Designing a minibinder against an ASCH domain protein from Leuconostoc

The surface that the binder covers on this Leuconostoc ASCH domain-containing protein is made up of loops, neighbouring strands and a little of one helix. It mixes nonpolar side chains with polar and charged ones. All structures and effects on binding described here are computed, and none of the binders has been made or tested.

Target sequence: MNYEQVWTPLLKEFTIFSNSPRSEWQFGAAPSQLVDLVITGQKTATSSYFPAYAFDKESVPSVGQLNLILDDKLVPKVLTVNTKVTLQSYDQIGDDIAFLEGEGTRDLIYWRQVHEPFFAEVAKEIGQSFIPQDLIVTEYFKVLKIL

Starting binder sequence: QEKDDERDRKEDRRIDILEKLLKEILEQIFKLNRKFLGSKSPPFPDPDEGDPDDHDGDDDDDDDDRRDDYYYFNDIYDYFSELFEDLLDLFEQ

Predicted complex (target, then binder):
């Protein structure tokens, strides 16, 4: 899908980010539910499987990157900007990130119940077995505009 | 009538300064990002190449060299990301 018609006016409104990397994506599970959590301010971070970036030949997300987050129908719902990006092993992720991700009870136990099978499936798709020492990229972001 | 808004002119100058600082911080972040992506150090082997590791967590779990490099890179990113976030909050207010 071509999102340039959405991007063009946004980049004119947010000229500070005219040289920023841009990405359009949906959350890997329940995309409409999770993007609604971003819109309400409950979800301010998201985590992804680091080895997948090299496998897919994609750049690791950066601070200052703009994100056009899509619902389950690939419709843009919100524009965010990454304010922090960290890389740490899955087993080092704690309650602080689980809370910022804003899902369910917002604690580490719930977060691991959701994310361990999710990352295991991502690892399998790229021909790997997921282990707790695998590196996870966490993007922290702020909402710039609700669409 | 004389709504001469020296306060408005000071606020405009403050906004201009914040915008310039934000753009400069973003340029430093993007320079660091390009430097990291130019590394020839792929994060994991091709699964078809016959990984010598059997899942025992031997040397295959050694992202240590890469973690040390990334830890240093993260410290610099943390510095600029804190500045970026603080200034962005001020700019948007």
């Amino acid at each position: 899908m071509n999102y340039e018609q959405v991007w063009t006016p946004l980049l004119k409104e947010f000229t500070i980010f005219s040289n920023s990397p841009r990405s359009e994506w949906q959350f890997g599970a329940a995309p409409s539910q999770l993007v609604d959590l971003v819109i309400t301010g409950q979800k301010t971070a998201t985590s992804s499987y680091f080895p997948a970036y090299a496998f897919d030949k994609e750049s690791v997300p950066s601070v200052g990157q703009l994100n056009l987050i899509l619902d389950d129908k690939l419709v843009p719902k919100v524009l965010t900007v990454n304010t922090k990006v960290t890389l740490q092993s899955y087993d080092q992720i704690g309650d602080d990130i689980a809370f910022l991700e804003g899902e369910g009870t917002r604690d580490l136990i719930y977060w691991r119940q959701v994310h361990e099978p999710f990352f295991a499936e991502v690892a399998k798709e790229i021909g790997q077995s997921f282990i707790p020492q695998d590196l996870i990229v966490t993007e922290y972001f702020k909402v710039l505009k609700i669409l | 009538q004389e709504k001469d808004d020296e306060r408005d002119r000071k606020e405009d100058r403050r906004i201009d300064i914040l915008e310039k600082l934000l753009k400069e911080i973003l340029e430093q972040i993007f320079k660091l990002n390009r430097k990291f992506l130019g590394s020839k150090s792929p994060p994991f082997p091709d699964p078809d190449e016959g990984d010598p590791d059997d899942h025992d967590g031997d040397d295959d779990d050694d992202d240590d060299d890469r973690r040390d490099d990334y830890y240093y890179f993260n410290d610099i990113y943390d510095y600029f990301s804190e500045l970026f976030e603080d200034l962005l909050d001020l700019f948007e207010q």

The 93-residue starting binder has two helices joined by a long loop, and no reliable modelled position on the target. It serves as the current lead until a candidate improves on it. Every swap is made in the binder, on the lead of the moment.

The first candidate combines Glu19 to Tyr and Lys23 to Trp in helix 1, Pro43 to Ile in the loop and Asn74 to Ser in helix 2. It is predicted to bind worse. Neither version settles on the target, so there are no dependable contacts to explain the difference.

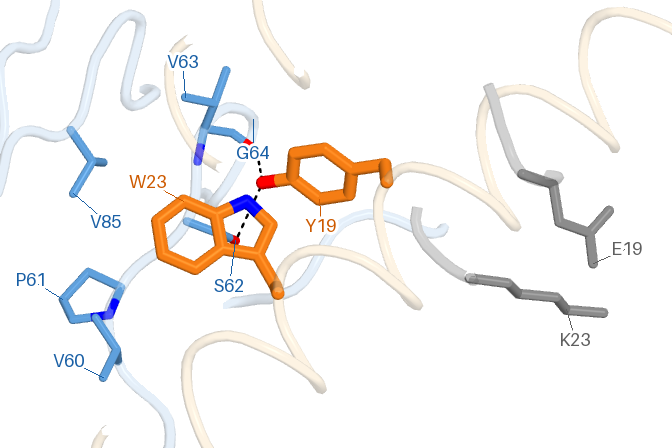
Glu19 to Tyr and Lys23 to Trp with target Val60 to Gly64 and Val85, the old binder laid onto the new pose, showing old side chains in gray, new ones in orange and target residues in blue. Only one of the repeated predictions is pictured each time, with dashes for its possible hydrogen bonds; some don't hold up in repeat predictions, and the text doesn't count them.

Tyr79 to Glu, in helix 2, leaves predicted binding about the same. An acid replaces an aromatic ring, but the binder's placement remains uncertain.

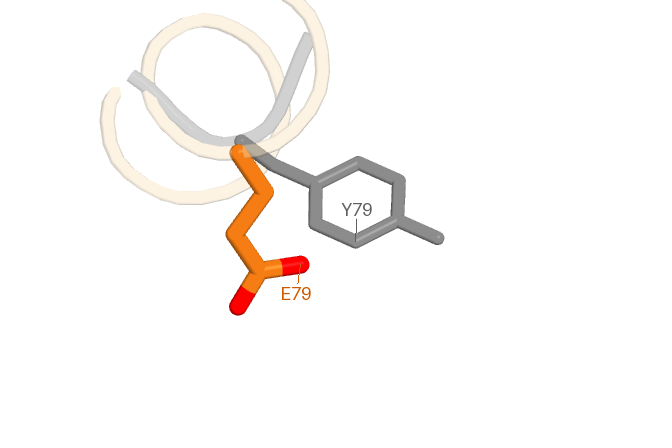
Tyr79 to Glu, with no target residue near enough to be drawn.

With Leu22 to Met in helix 1, the modelled interface is essentially unchanged. A more flexible nonpolar side chain is not enough on its own to locate the binder.

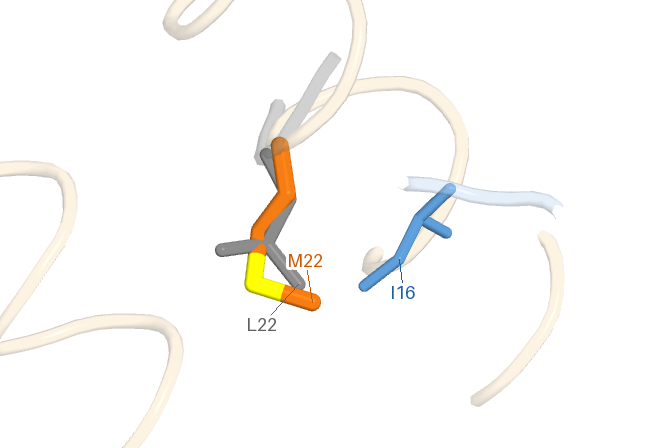
Leu22 to Met beside target Ile16.

Asn74 to Ile, in helix 2, also makes little difference to predicted binding. The isoleucine finds no lasting partner on the target, and the starting design remains the current lead.

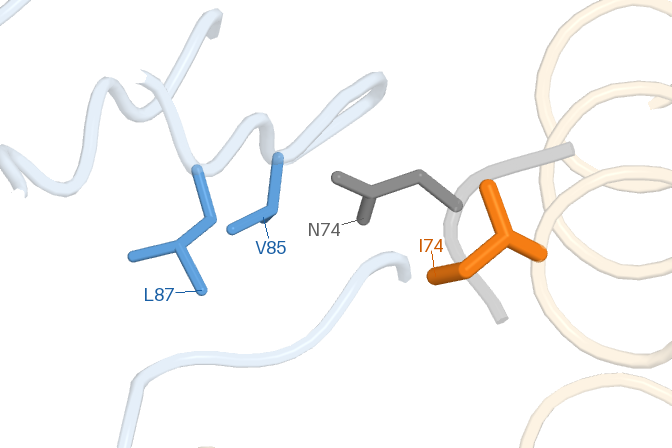
Asn74 to Ile with target Val85 and Leu87.

The next candidate pairs Leu22 to Met with Ser41 to Phe and Phe44 to Tyr in the loop and Ser81 to Ala in helix 2. The modelled interface improves, and the binder now takes a definite position. Met22 lies against target Ile16, Phe41 against target Phe50 and Val60, Tyr44 against target Ala54, and Ala81 against target Val63. All these partners are nonpolar, so replacing serines with nonpolar residues plausibly helps. Met22 did little alone, and the credit cannot be divided further. All four swaps carry forward.

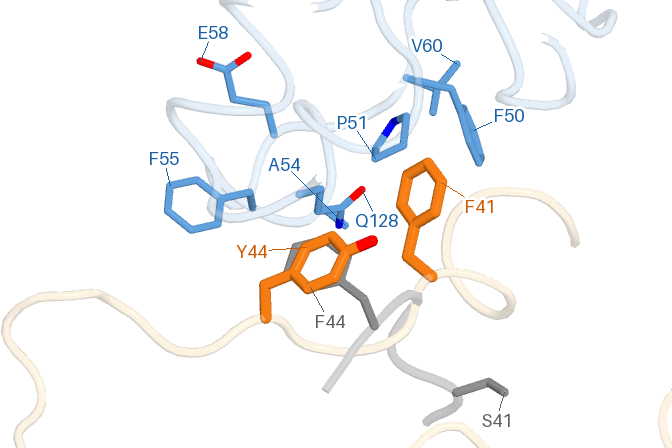
Phe44 to Tyr and Ser41 to Phe near target Phe50, Ala54 and Val60, with the old binder laid onto the new pose.

Asp46 to Arg, in the loop, is expected to bind about as well as the current lead. The aspartate forms a salt bridge with target Lys57. The arginine instead pairs with target Asp134, hydrogen bonds to the backbone of target Ser129 and touches target Ile131. One set of contacts seems to offset the other, and Asp46 stays.

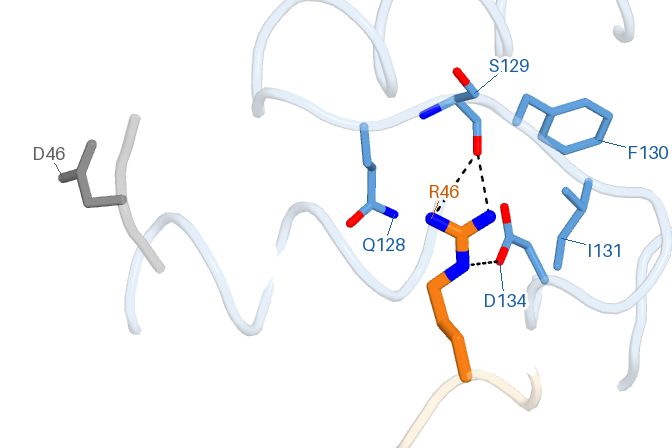
Asp46 to Arg near target Ser129, Ile131 and Asp134, with the old binder laid onto the new pose.

Leu26 to Phe and Phe30 to Tyr in helix 1, Pro45 to Lys in the loop and Asp89 to Asn in helix 2 together give a far poorer predicted binder. In the lead, Leu26 rests on target Phe17, Phe30 covers target Asn19, Ser20, Pro21 and Gly64, and Asp89 pairs with target Lys142, while Pro45 has no regular partner. The candidate loses its defined position. Crowding along helix 1 or removal of the acid could be responsible.

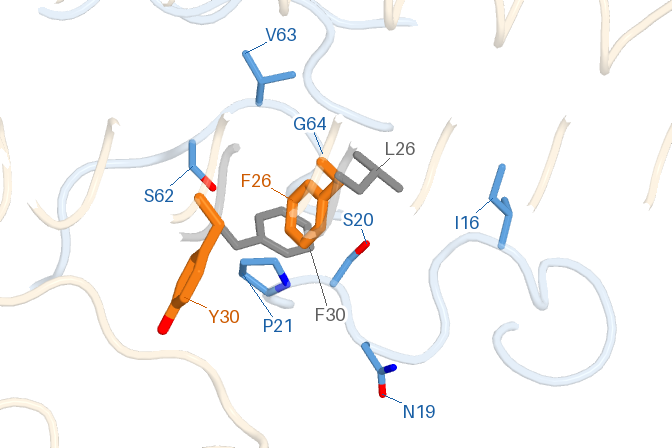
Leu26 to Phe and Phe30 to Tyr with target Ile16, Asn19 to Pro21 and Ser62 to Gly64.

Phe30 to Ser on its own is predicted to bind worse. The ring spans the target loops at Asn19 to Pro21 and at Gly64, whereas with serine the binder can no longer be placed reliably. A small polar side chain probably leaves too much of that surface uncovered.

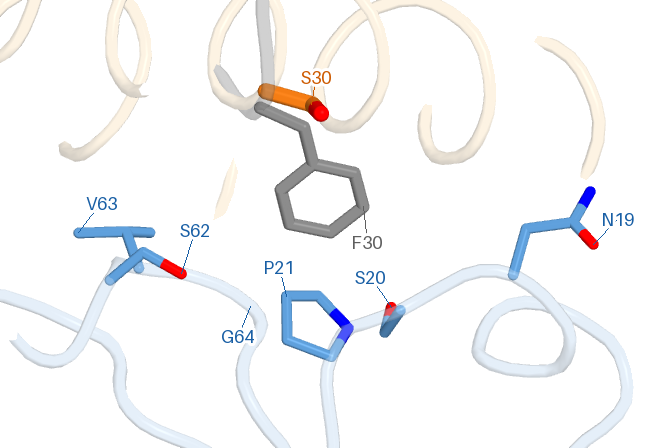
Phe30 to Ser with target Asn19 to Pro21 and Ser62 to Gly64.

With Glu19 to Ile in helix 1, the modelled interface deteriorates. The glutamate lies against target Ile16, and with isoleucine the whole arrangement becomes uncertain. A nonpolar residue might seem a natural match for that partner, and the contacts do not explain the result.

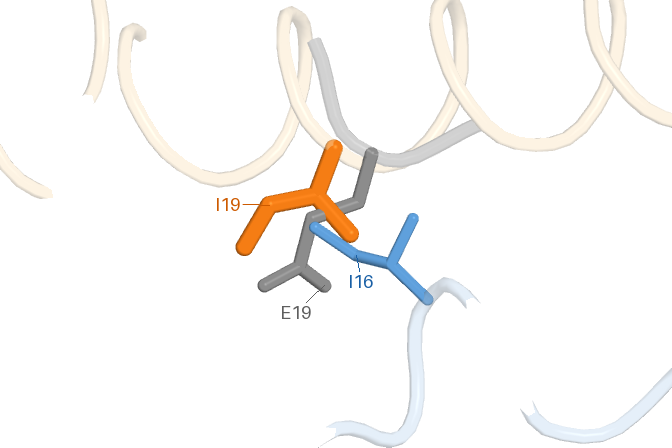
Glu19 to Ile beside target Ile16.

Lys23 to Ile, one helical turn along, leaves predicted binding roughly level. Both side chains touch target Ile16, the lysine presumably through its hydrocarbon stem. Elsewhere, binder Phe41 comes away from target Phe50 and Val60. The lead keeps its lysine.

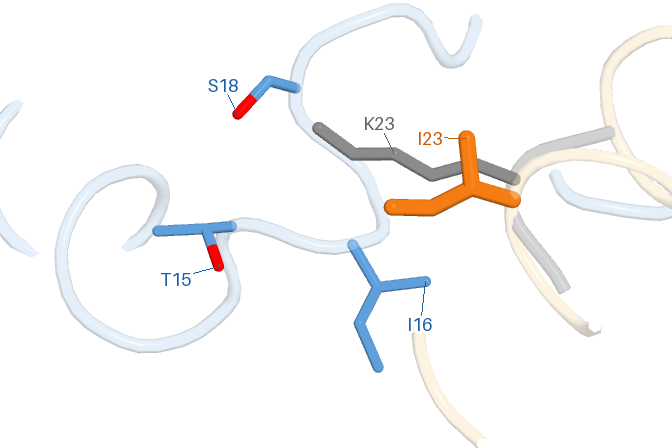
Lys23 to Ile with target Thr15, Ile16 and Ser18.

Asn33 to His, in helix 1, is expected to make a stronger binder. The asparagine only rests against target Ser62. Histidine keeps that contact, lies on target Val60 and hydrogen bonds to its backbone. A ring bearing polar nitrogens appears well suited to a loop that offers both a nonpolar side chain and accessible backbone. This candidate becomes the current lead.

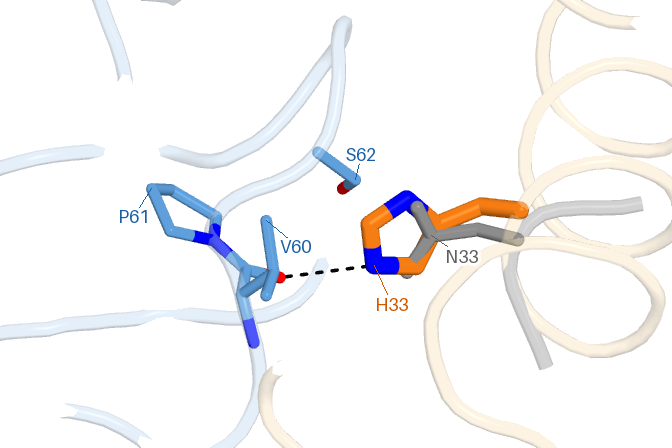
Asn33 to His with target Val60, Pro61 and Ser62.

Ile29 to Tyr in helix 1, together with Pro42 to Tyr in the loop, is predicted to bind far worse. In the lead, Ile29 sits on target Val63 and Pro42 has no consistent contact. With both tyrosines the binder has no dependable position. The ring at 29 may be too bulky, although the loss of a loop-stiffening proline could also matter.

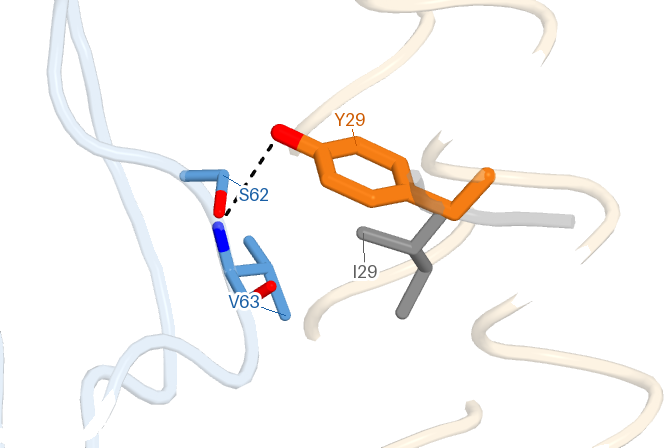
Ile29 to Tyr with target Ser62 and Val63.

Leu26 to Tyr and Leu37 to Arg, both in helix 1, make the modelled interface deteriorate sharply. The leucines meet target Phe17 and, faintly, target Val60, while the candidate cannot be placed with confidence. Both candidates with an aromatic residue at 26 fare badly, which suggests limited room there, but neither tests that swap alone.

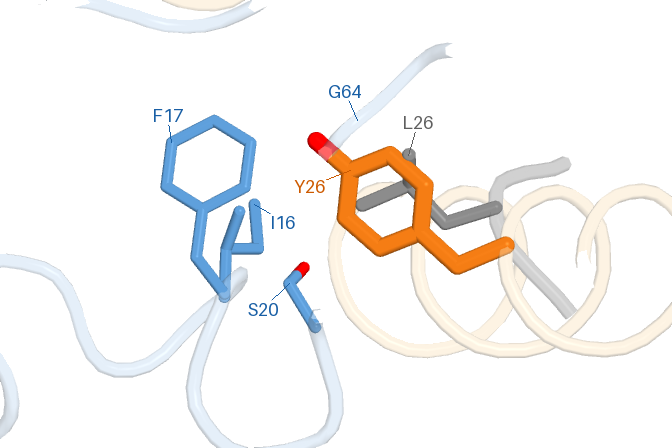
Leu26 to Tyr with target Ile16, Phe17, Ser20 and Gly64.

Pro42 to Val in the loop, with Tyr77 to Phe, Glu85 to Gln and Asp89 to Leu in helix 2, yields a poorer predicted binder. Position 42 has no steady partner either way. Tyr77 lies on target Val63 and hydrogen bonds to its backbone, whereas phenylalanine, lacking the hydroxyl, only grazes target Val85. Gln85 still meets target Thr83, but both it and Leu89 lose touch with target Lys142.

The binder also shifts. Its Ala81 leaves target Val63, while its Phe30, Leu37 and Phe73 settle against target Ser62, Val60 and Leu87 respectively. The added packing apparently does not make up for the lost polar interactions.

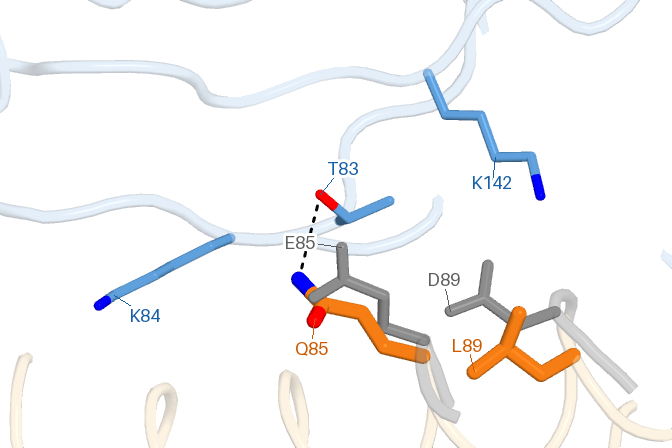
Glu85 to Gln and Asp89 to Leu with target Thr83, Lys84 and Lys142.

The candidate with Phe30 to Leu and Glu85 to Ala is expected to be a weaker binder. Leucine keeps target Pro21 but no longer reaches target Ser20 or Gly64, and alanine keeps target Thr83 but loses target Lys142. Each smaller side chain covers less surface, and either could account for the decline.

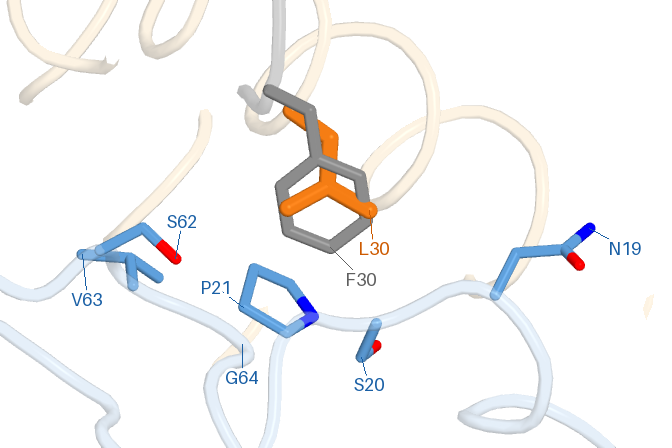
Phe30 to Leu with target Asn19 to Pro21 and Ser62 to Gly64.

Phe84 to Ser and Leu88 to Val, in helix 2, are predicted to leave the design binding much worse. Phe84 nestles among target Phe17, Val63, Gly64, Val81 and Thr83, while Leu88 brushes target Phe17, Val81, Thr83 and Lys142. Once both are shortened, the binder has no settled position. An emptied nonpolar patch is the likely cause, though the swaps are not tested separately.

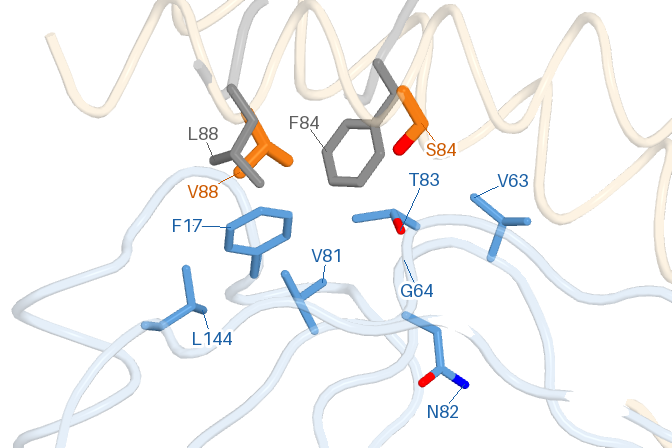
Phe84 to Ser and Leu88 to Val with target Phe17, Val63, Gly64, Val81 and Thr83.

Pro45 to Asp in the loop and Phe91 to Tyr in helix 2 produce a better predicted binder. Position 45 holds no steady contact before or after, but Tyr91 rests on target Ile16, where the phenylalanine had no regular partner. Binder Glu92 gains a salt bridge to target Lys142, and binder Phe41 reaches target Ala54. Meanwhile binder Phe84 parts from target Gly64, and binder Glu85 from target Lys142. The benefit may come from this wider adjustment, and both swaps enter the current lead.

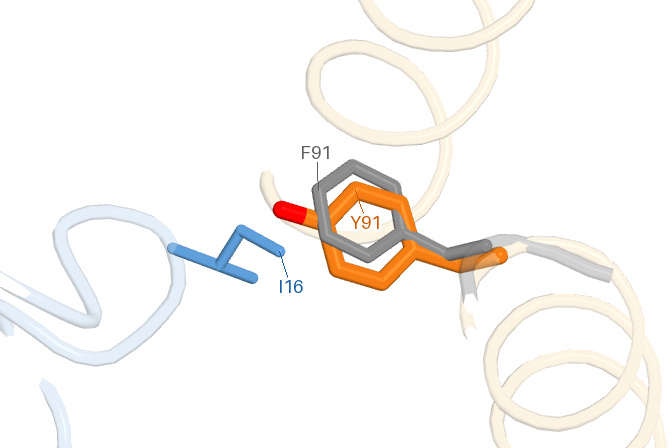
Phe91 to Tyr beside target Ile16.

With Asp78 to Gln in helix 2, the modelled interface improves. The aspartate makes no lasting contact, while glutamine hydrogen bonds to the backbone of target Val85, probably because it is longer and its amide can donate a hydrogen. Binder Gly38 also gains a backbone-to-backbone hydrogen bond with target Val60. Binder Phe41 leaves target Ala54 and Val60, and binder Phe84 leaves target Val63, but the swap is kept.

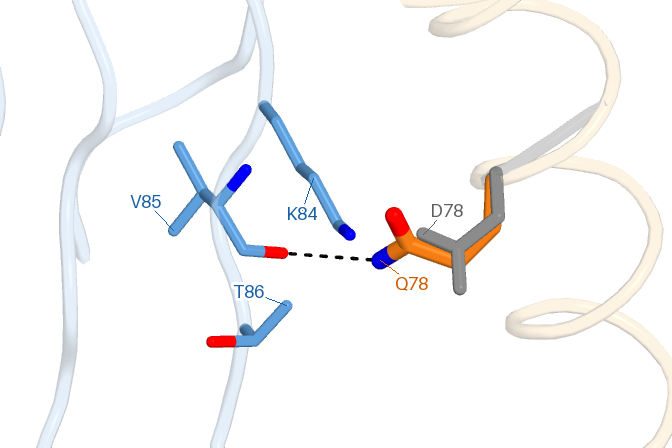
Asp78 to Gln with target Lys84, Val85 and Thr86.

That candidate is the best overall, with a confidently modelled interface, and it is predicted to bind far better than the start. It carries Met22, His33, Phe41, Tyr44, Asp45, Gln78, Ala81 and Tyr91.

Final binder sequence: QEKDDERDRKEDRRIDILEKLMKEILEQIFKLHRKFLGSKFPPYDDPDEGDPDDHDGDDDDDDDDRRDDYYYFNDIYQYFAELFEDLLDLYEQ

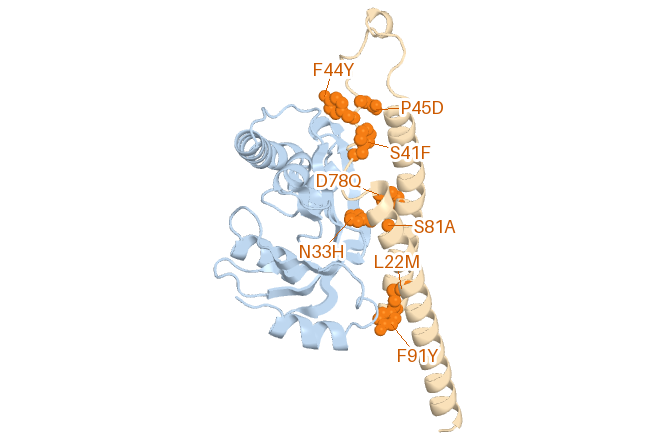
The whole final complex, with the target in pale blue, the binder in pale orange and side chains that differ from the start as orange spheres.

On this target, the predictions favor a closely fitted nonpolar centre. Binder Leu26 and Phe84 cover target Phe17, with Phe84 also on target Val81 and Thr83. Binder Ile29 and Ala81 meet target Val63, and binder Phe30 spans target Ser20, Pro21 and Gly64. Target Ile16 takes binder Glu19, Met22 and Tyr91. In the binder's loop, Pro42 ends up on target Phe50 and Pro43 on target Leu87 and Leu135, while Phe41 and Tyr44 do not keep their early contacts.

Around that centre, the predictions favor side chains that can hydrogen bond to target backbone: His33 to target Val60, Tyr77 to target Val63 and Gln78 to target Val85. The histidine and glutamine have the clearest support, since each helps as a lone swap. Acids at binder positions 89 and 92 complement target Lys142.

The modelling argues against serine at binder position 30 and isoleucine at 19. With less certainty, because the swaps come in groups, it also disfavors aromatic rings at 26 and 29, smaller side chains at 84 and 88, and removing the hydroxyl of Tyr77 or the acids at 85 and 89.